Student: Which surface does this antibody Fv cover? Its target is a Bacteroidales DNA-binding protein from a Type I restriction-modification gene cluster.

Target: MNGNVWMSDFEIAELFGVTFAAVSSNIKSIFKTGVLKECSVSRYIRLENGNRADVYNLEMITALAFRLNSLPASTFREWLIKRAATATPPIILQVGRDSFLC

Starting design: VH: QVQLVQSGAEVKKPGASVKVSCKASGYTFDLPFMNWVRQATGQGLEWMGWMSPFTGKTGYAQKFQGRVTMTRNTSISTAYMELSSLRSEDTAVYYCARGSLESFASLFGAMGVWGQGTTVTVSS VL: QSVLTQPPSVSAAPGQKVTISCSGSSSNSDIFSVYWYQQLPGTAPKLLIYSNSNRPSGIPDRFSGSKSGTSATLGITGLQTGDEADYYCGTRLASGGYILVFGGGTKLTVL

This is the structural model for those sequences.
């Protein structure tokens, strides 16, 4: 859990207790808005059986938590909000943060 | 080492209440749900409800709605289950069980760590 | 809405393989992941399989799990007398709600 979490859409559906379709449609919607860049939050991996799967990082998982209607999703985002509110004082130097295009 | 240590056995009369404690150690007592599960002698496992240590929110199985209260004290990492209006049918071993940290995906759906159990006997 | 159905008992000889089934009753949307628990006599349950097929640290690879539709299977190979226990499947019902259910349990006897 050190911030390098990558999860498939199936695993995200399990985490949040929602359907695969709900996860899939919200991922598509998020990419359509341009709020998250696909190259920044997703990767293709090759599974042991030779098939490929899309996996998503914590930023996408967090975005989904704010769009999904479930008790696990609401618990997760309340937990995130609390941690953000009690974190180290804000870093004003967010200007020029790594905007590396994928 | 992650542990859940429960309070000792209780003997109660019908109509009384019991409050079982479950002290968590070895992990951050916040995001994983705490579940309570009971088992009467020779019977299967029966889920009673969940409690979020982070929010204090709860959800109870319909069978126990109105008789069970699940709470916590975050400063001492302890969860509590109180069952009121006890009947002889409530005689069971009561377990606390925490959500799994084996993978992020199973955080809310599995019970990865169990307490040792607390025997509650309700007799006249 | 579903009740998880398990056979009440299974048995096999030491060294053999056994399987334990767990069937949800009606809607394939009610069961996303199945978890298996082992309860040795006089002890608390222990998580044996999570997310259908994954083993927690410390669980030997002779324990395996699989899921197909609303049915799940626990497999145990190389049976040992220490495997005599009650085995429970569990799942979370219905999206949007947080309701956990257990199967009725299966008693494994090693003869």
């Amino acid at each position: 859990m050190n911030g390098n979490v990558w999860m498939s859409d199936f695993e995200i559906a399990e985490l949040f207790g929602v359907t695969f379709a709900a996860v899939s449609s919200n991922i598509k919607s998020i990419f359509k808005t341009g709020v998250l860049k696909e190259c920044s939050v997703s990767r293709y991996i090759r599974l042991e059986n030779g098939n490929r799967a899309d996996v998503y990082n914590l930023e996408m998982i967090t975005a989904l938590a704010f769009r999904l209607n479930s008790l696990p999703a609401s618990t997760f985002r309340e937990w995130l909000i609390k941690r953000a509110a009690t974190a180290t004082p804000p870093i004003i130097l967010q200007v020029g943060r790594d905007s590396f295009l994928c | 080492q992650v542990q859940l240590v429960q309070s000792g056995a209780e003997v109660k009369k019908p109509g009384a209440s019991v409050k079982v404690s479950c002290k968590a150690s070895g992990y951050t007592f916040d995001l994983p749900f705490m579940n309570w599960v009971r088992q009467a002698t020779g019977q299967g496992l029966e889920w009673m409800g969940w409690m979020s240590p982070f929010t204090g929110k709860t959800g109870y199985a319909q069978k126990f709605q109105g008789r069970v209260t699940m709470t916590r004290n975050t400063s001492i990492s302890t969860a509590y289950m109180e069952l009121s209006s006890l009947r002889s049918e409530d005689t069971a071993v009561y377990y606390c069980a925490r959500g799994s940290l084996e993978s992020f995906a199973s955080l809310f759906g599995a019970m990865g760590v169990w307490g040792q159990g607390t025997t509650v006997t309700v007799s006249s | 809405q579903s009740v998880l159905t398990q056979p009440p008992s299974v048995s096999a000889a030491p060294g053999q393989k056994v399987t334990i089934s767990c069937s949800g009753s009606s809607s394939n949307s009610d069961i996303f992941s199945v978890y298996w628990y082992q309860q040795l006599p006089g002890t608390a349950p222990k998580l044996l399989i999570y997310s259908n097929s994954n083993r927690p640290s410390g669980i030997p690879d002779r324990f395996s799990g699989s899921k197909s539709g609303t049915s799940a299977t626990l497999g145990i190979t190389g049976l040992q007398t220490g495997d005599e226990a009650d085995y429970y499947c569990g799942t979370r019902l219905a999206s949007g709600g947080y309701i956990l259910v257990f199967g009725g349990g299966t008693k494994l006897t090693v003869l």

Tutor: A mostly helical patch, with Glu11, Glu14 and Leu15 from one stretch and Leu71, Thr75, Phe76, Glu78 and Trp79 from another. All structures and outcomes here are computed predictions, untested by experiment. HC and LC mark the binder's heavy and light chains, each numbered sequentially; unmarked residues are the target's.

Student: HC Phe33 rests against Thr75. Is glutamine in place of HC Phe33 a gain, a loss or neutral for binding?

Tutor: A predicted loss. The mutant cannot be placed reliably, so its contacts are unknown. A flexible polar group may be a poor substitute for the ring's packing.

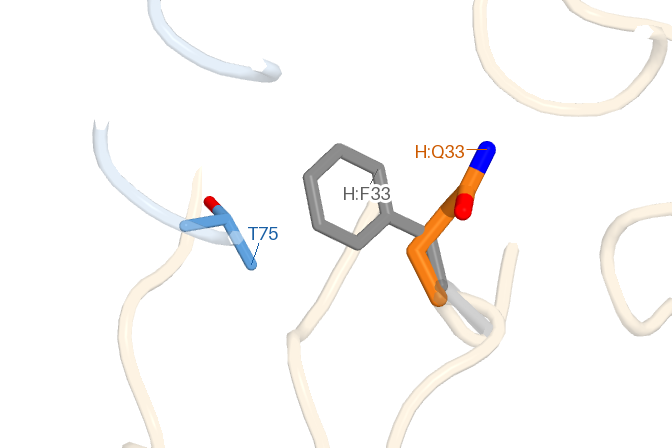
Glutamine (orange) in place of HC Phe33 (gray), laid onto the earlier pose, with the target's Thr75 in blue. In every panel, a dashed line is a polar contact in that particular model; the text counts only contacts that most of the models share.

Student: LC Arg92 hydrogen-bonds to the backbone of Glu14. Serine in place of LC Arg92 would impair recognition. True?

Tutor: True, predicted recognition suffers badly, and no dependable binding arrangement emerges. Serine is probably too short to reach the target as arginine does.

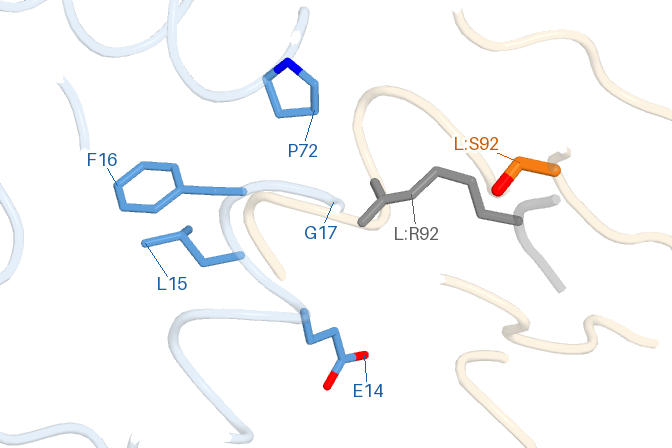
Serine in place of LC Arg92, with Glu14, Leu15 and Gly17.

Student: HC Phe104 touches Met1, Val5, Met7, Leu15 and Phe76. With leucine in its place, do we lose affinity?

Tutor: No, predicted affinity rises, and this becomes the running best. Leucine keeps only Met7, Leu15 and Phe76. A smaller, branched side chain may fit this hydrophobic cluster more comfortably.

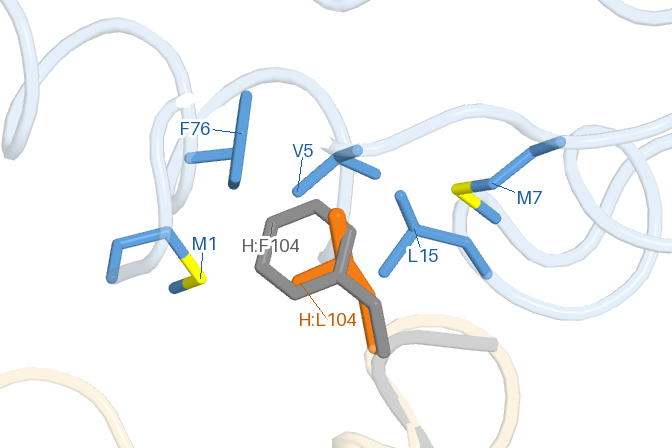
Leucine in place of HC Phe104, with Met1, Val5, Met7, Leu15 and Phe76.

Student: HC Phe108 now lies against Leu15, Pro72 and Thr75. I'm curious whether threonine in its place holds the target more firmly than the running best does.

Tutor: No, far less firmly in the prediction. Threonine touches only Glu14, and other binder residues lose packing against Leu71, Glu11 and Glu14. The large ring seems to span the two target stretches as threonine cannot.

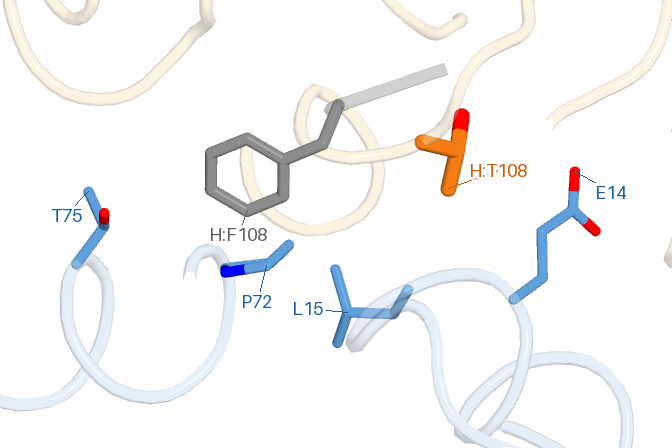
Threonine in place of HC Phe108, with Glu14, Leu15, Pro72 and Thr75.

Student: HC Phe54 contacts Glu78, Trp79 and Lys82. How would you label isoleucine in its place: gain, loss or neutral?

Tutor: A gain in computed binding, carried forward alongside HC Leu104. Isoleucine touches just Trp79. Perhaps a compact hydrophobic group serves that ring well without crowding its charged neighbours.

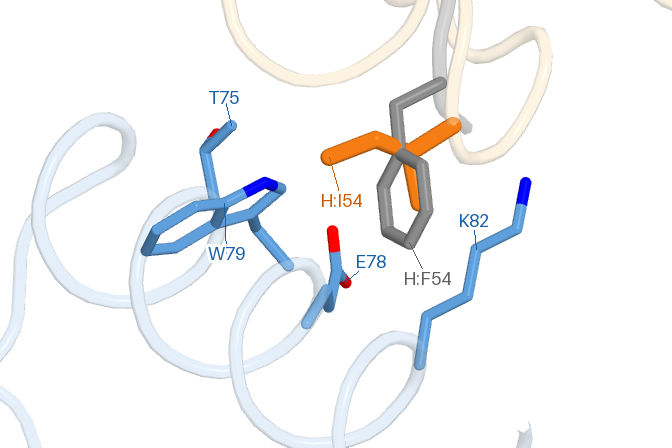
Isoleucine in place of HC Phe54, with Glu78, Trp79 and Lys82.

Student: HC Ala105 sits against Glu11 and Glu14. Is it true that glutamate in its place impairs recognition?

Tutor: Yes, modelled recognition is severely impaired. Both contacts remain, but the new negative charge lies close to Glu11, so repulsion is the likely cause. HC Leu104 also loses Phe76, and LC Ser33 stops packing against Glu14.

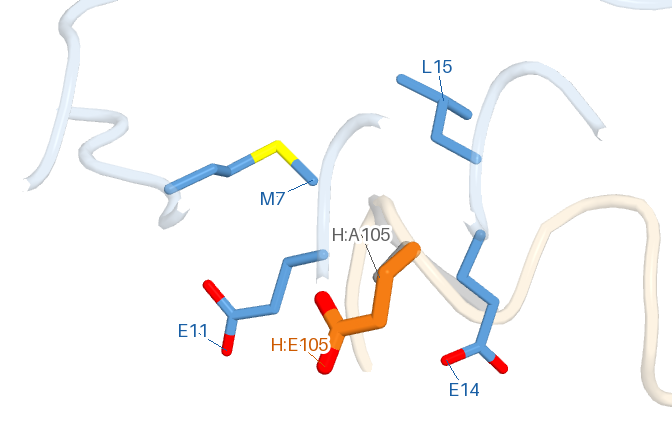
Glutamate in place of HC Ala105, with Glu11 and Glu14.

Student: HC Leu107 leans on Leu15. If we put phenylalanine in its place, do we lose affinity?

Tutor: Yes, expected affinity falls sharply. The ring finds no lasting contact. HC Leu31 picks up Phe76, but the salt bridges from HC Asp30 to Arg83 and HC Lys57 to Glu78 disappear. Hydrophobicity apparently isn't enough without leucine's shape.

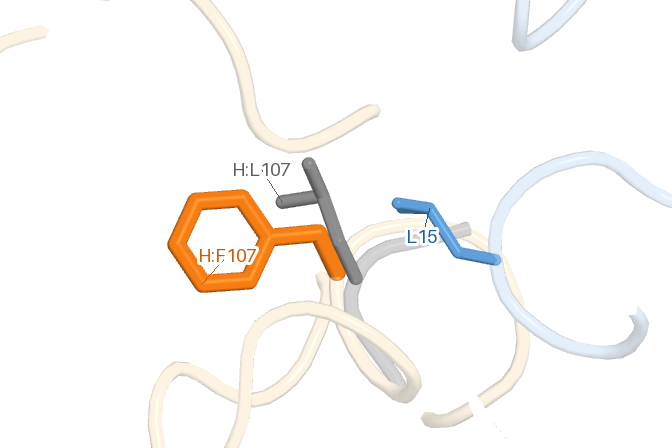
Phenylalanine in place of HC Leu107, with Leu15.

Student: In the running best, HC Asp30 packs against Trp79, hydrogen-bonds to it and forms a salt bridge with Arg83. Does glutamate in its place bind the target more firmly?

Tutor: No, less firmly, as modelled. Glutamate trades those contacts for a salt bridge with Lys82, and HC Leu104 loses Phe76. The charge is unchanged, so the extra length probably carries the carboxylate past its former partners.

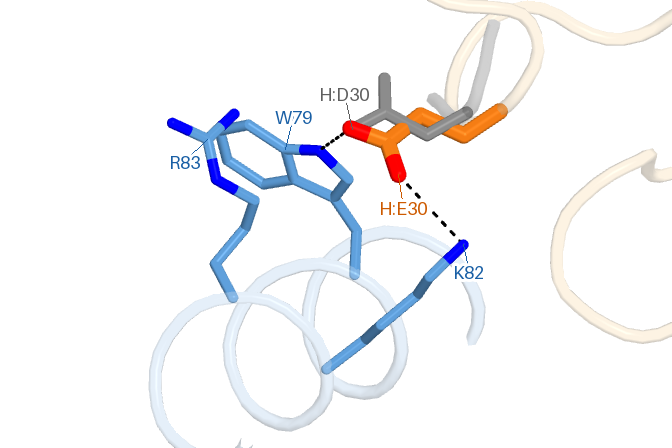
Glutamate in place of HC Asp30, with Trp79, Lys82 and Arg83.

Student: HC Leu31 touches Thr75 and Trp79. Gain, loss or neutral for tryptophan in place of HC Leu31?

Tutor: A large predicted loss. Tryptophan reaches Met1, Phe76 and Trp79, while HC Leu104 comes off Phe76 and HC Leu107 off Leu15. Its bulk may disturb the neighbouring loop's packing.

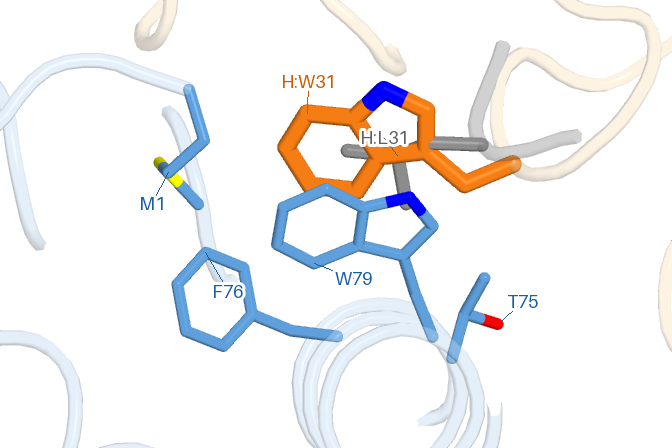
Tryptophan in place of HC Leu31, with Met1, Thr75, Phe76 and Trp79.

Student: LC Tyr98 meets Leu71. Valine in its place would impair recognition. True?

Tutor: True, according to the prediction. Valine makes no steady target contact, probably for lack of reach. HC Ala105 gains a backbone hydrogen bond with Leu15, but HC Lys57 loses its salt bridge and HC Leu104 loses Phe76.

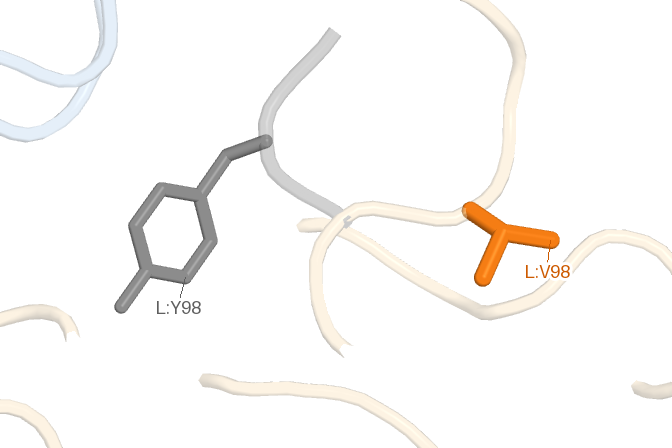
Valine in place of LC Tyr98, with the earlier binder laid onto the new pose.

Student: Back to HC Asp30, the partner of Trp79 and Arg83. Does methionine in its place cost affinity?

Tutor: Yes, computed affinity drops steeply. The binder sits differently, with methionine only grazing Thr75. Together with the glutamate mutant, this suggests the site favors a short, acidic side chain.

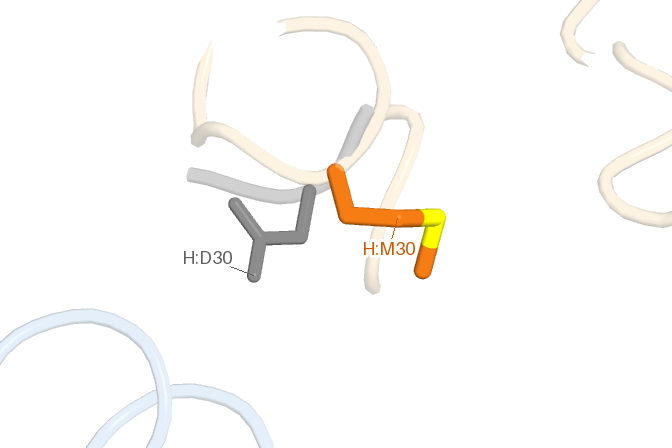
Methionine in place of HC Asp30, with the earlier binder laid onto the new pose.

Student: HC Thr55 rests on Glu78. I wonder whether serine in its place leaves the target more firmly bound.

Tutor: Yes, binding is predicted to be firmer, and the mutation joins the running best. Serine only brushes Glu78. Dropping a methyl group might ease crowding, but the contacts don't explain the improvement.

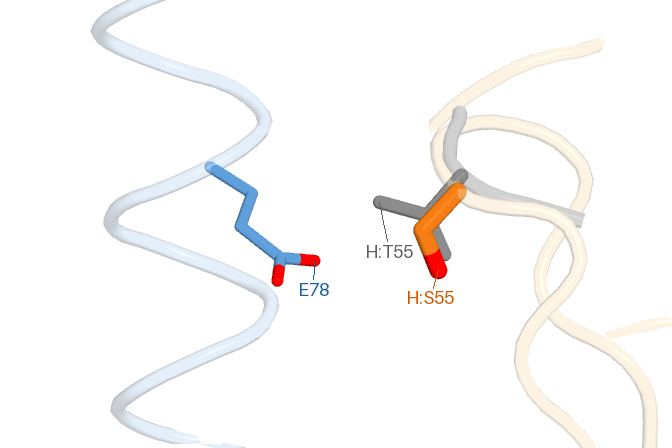
Serine in place of HC Thr55, with Glu78.

Student: HC Leu107 still contacts Leu15. Is arginine in its place a gain, a loss or neutral?

Tutor: A heavy loss in predicted binding. Arginine has no stable target partner. HC Ala105 shifts from Glu11 to Leu15 and LC Tyr98 gains Pro72, while HC Phe33 loses Leu71 and HC Leu104 loses Phe76. A long, charged side chain probably suits this nonpolar spot poorly.

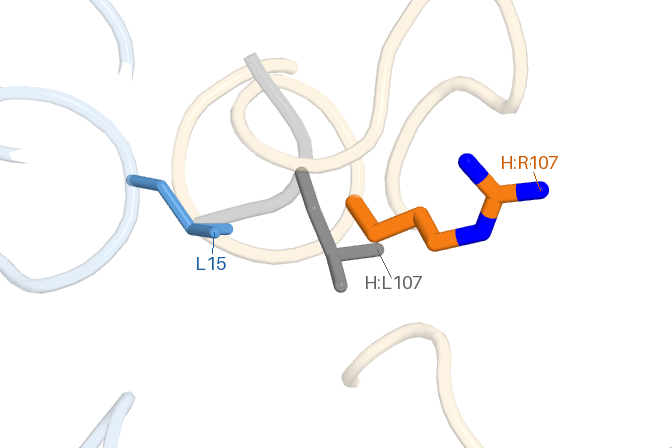
Arginine in place of HC Leu107, with Leu15.

Student: Lysine in place of HC Leu107, at that same Leu15 contact, would impair recognition. True?

Tutor: True, computed recognition is much poorer. Lysine makes no persistent contact either, though the other contacts hold. All three replacements point to a need for leucine's fit against Leu15.

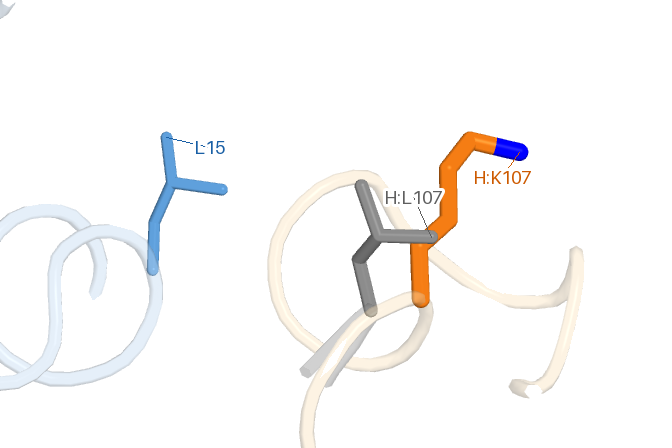
Lysine in place of HC Leu107, with Leu15.

Student: HC Ser106 only skims Glu14. With asparagine in its place, do we lose affinity?

Tutor: Yes, predicted affinity falls a long way. Asparagine touches Glu14 just as lightly, so the contacts offer no explanation. The loop's shape may depend on a small residue here.

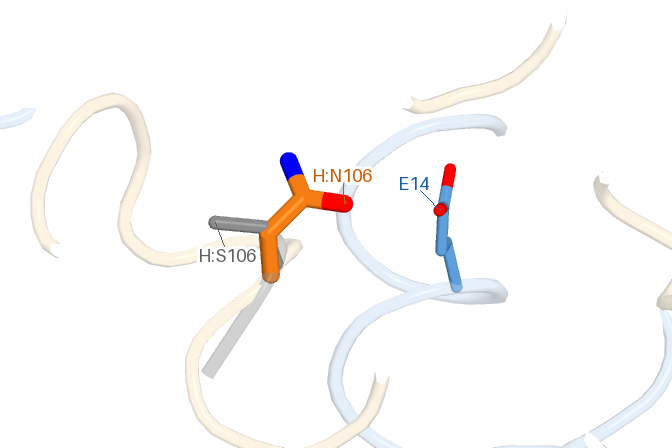
Asparagine in place of HC Ser106, with Glu14.

Student: Which design is best overall?

Tutor: The one with leucine in place of HC Phe104, isoleucine in place of HC Phe54 and serine in place of HC Thr55. It is predicted to bind far better than the start, with a confidently modelled interface.

Its sequence: VH: QVQLVQSGAEVKKPGASVKVSCKASGYTFDLPFMNWVRQATGQGLEWMGWMSPISGKTGYAQKFQGRVTMTRNTSISTAYMELSSLRSEDTAVYYCARGSLESLASLFGAMGVWGQGTTVTVSS VL: QSVLTQPPSVSAAPGQKVTISCSGSSSNSDIFSVYWYQQLPGTAPKLLIYSNSNRPSGIPDRFSGSKSGTSATLGITGLQTGDEADYYCGTRLASGGYILVFGGGTKLTVL

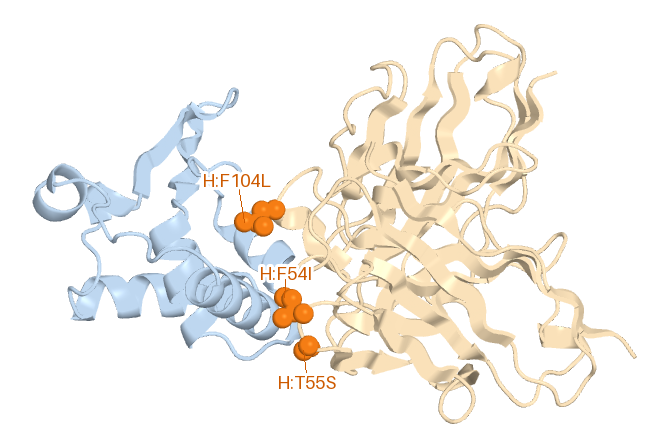
The final complex, with the target pale blue, the binder pale orange and side chains that differ from the start as orange spheres.

Student: What does this target want from a binder?

Tutor: The predictions favor medium-sized hydrophobic side chains at its nonpolar spots: HC Leu104 against Met7, Leu15 and Phe76, HC Leu107 against Leu15, and HC Leu31 and HC Ile54 against Trp79. Around Leu71, Pro72 and Thr75, they favor keeping the rings of HC Phe33, HC Phe108 and LC Tyr98.

Among polar residues, they favor the short acid HC Asp30 beside Trp79 and Arg83, the long LC Arg92, which ends up against Gly17, and the small HC Ser55 and HC Ser106. HC Lys57 pairs with Glu78, and LC Ser33, LC Tyr35 and LC Ser51 hydrogen-bond to Glu14, though no mutant tests those positions.

They argue against negative charge near Glu11, a ring or positive charge replacing HC Leu107, and longer or bulkier replacements for HC Asp30, HC Leu31 or HC Ser106. On this surface, fit appears to matter more than touching additional residues.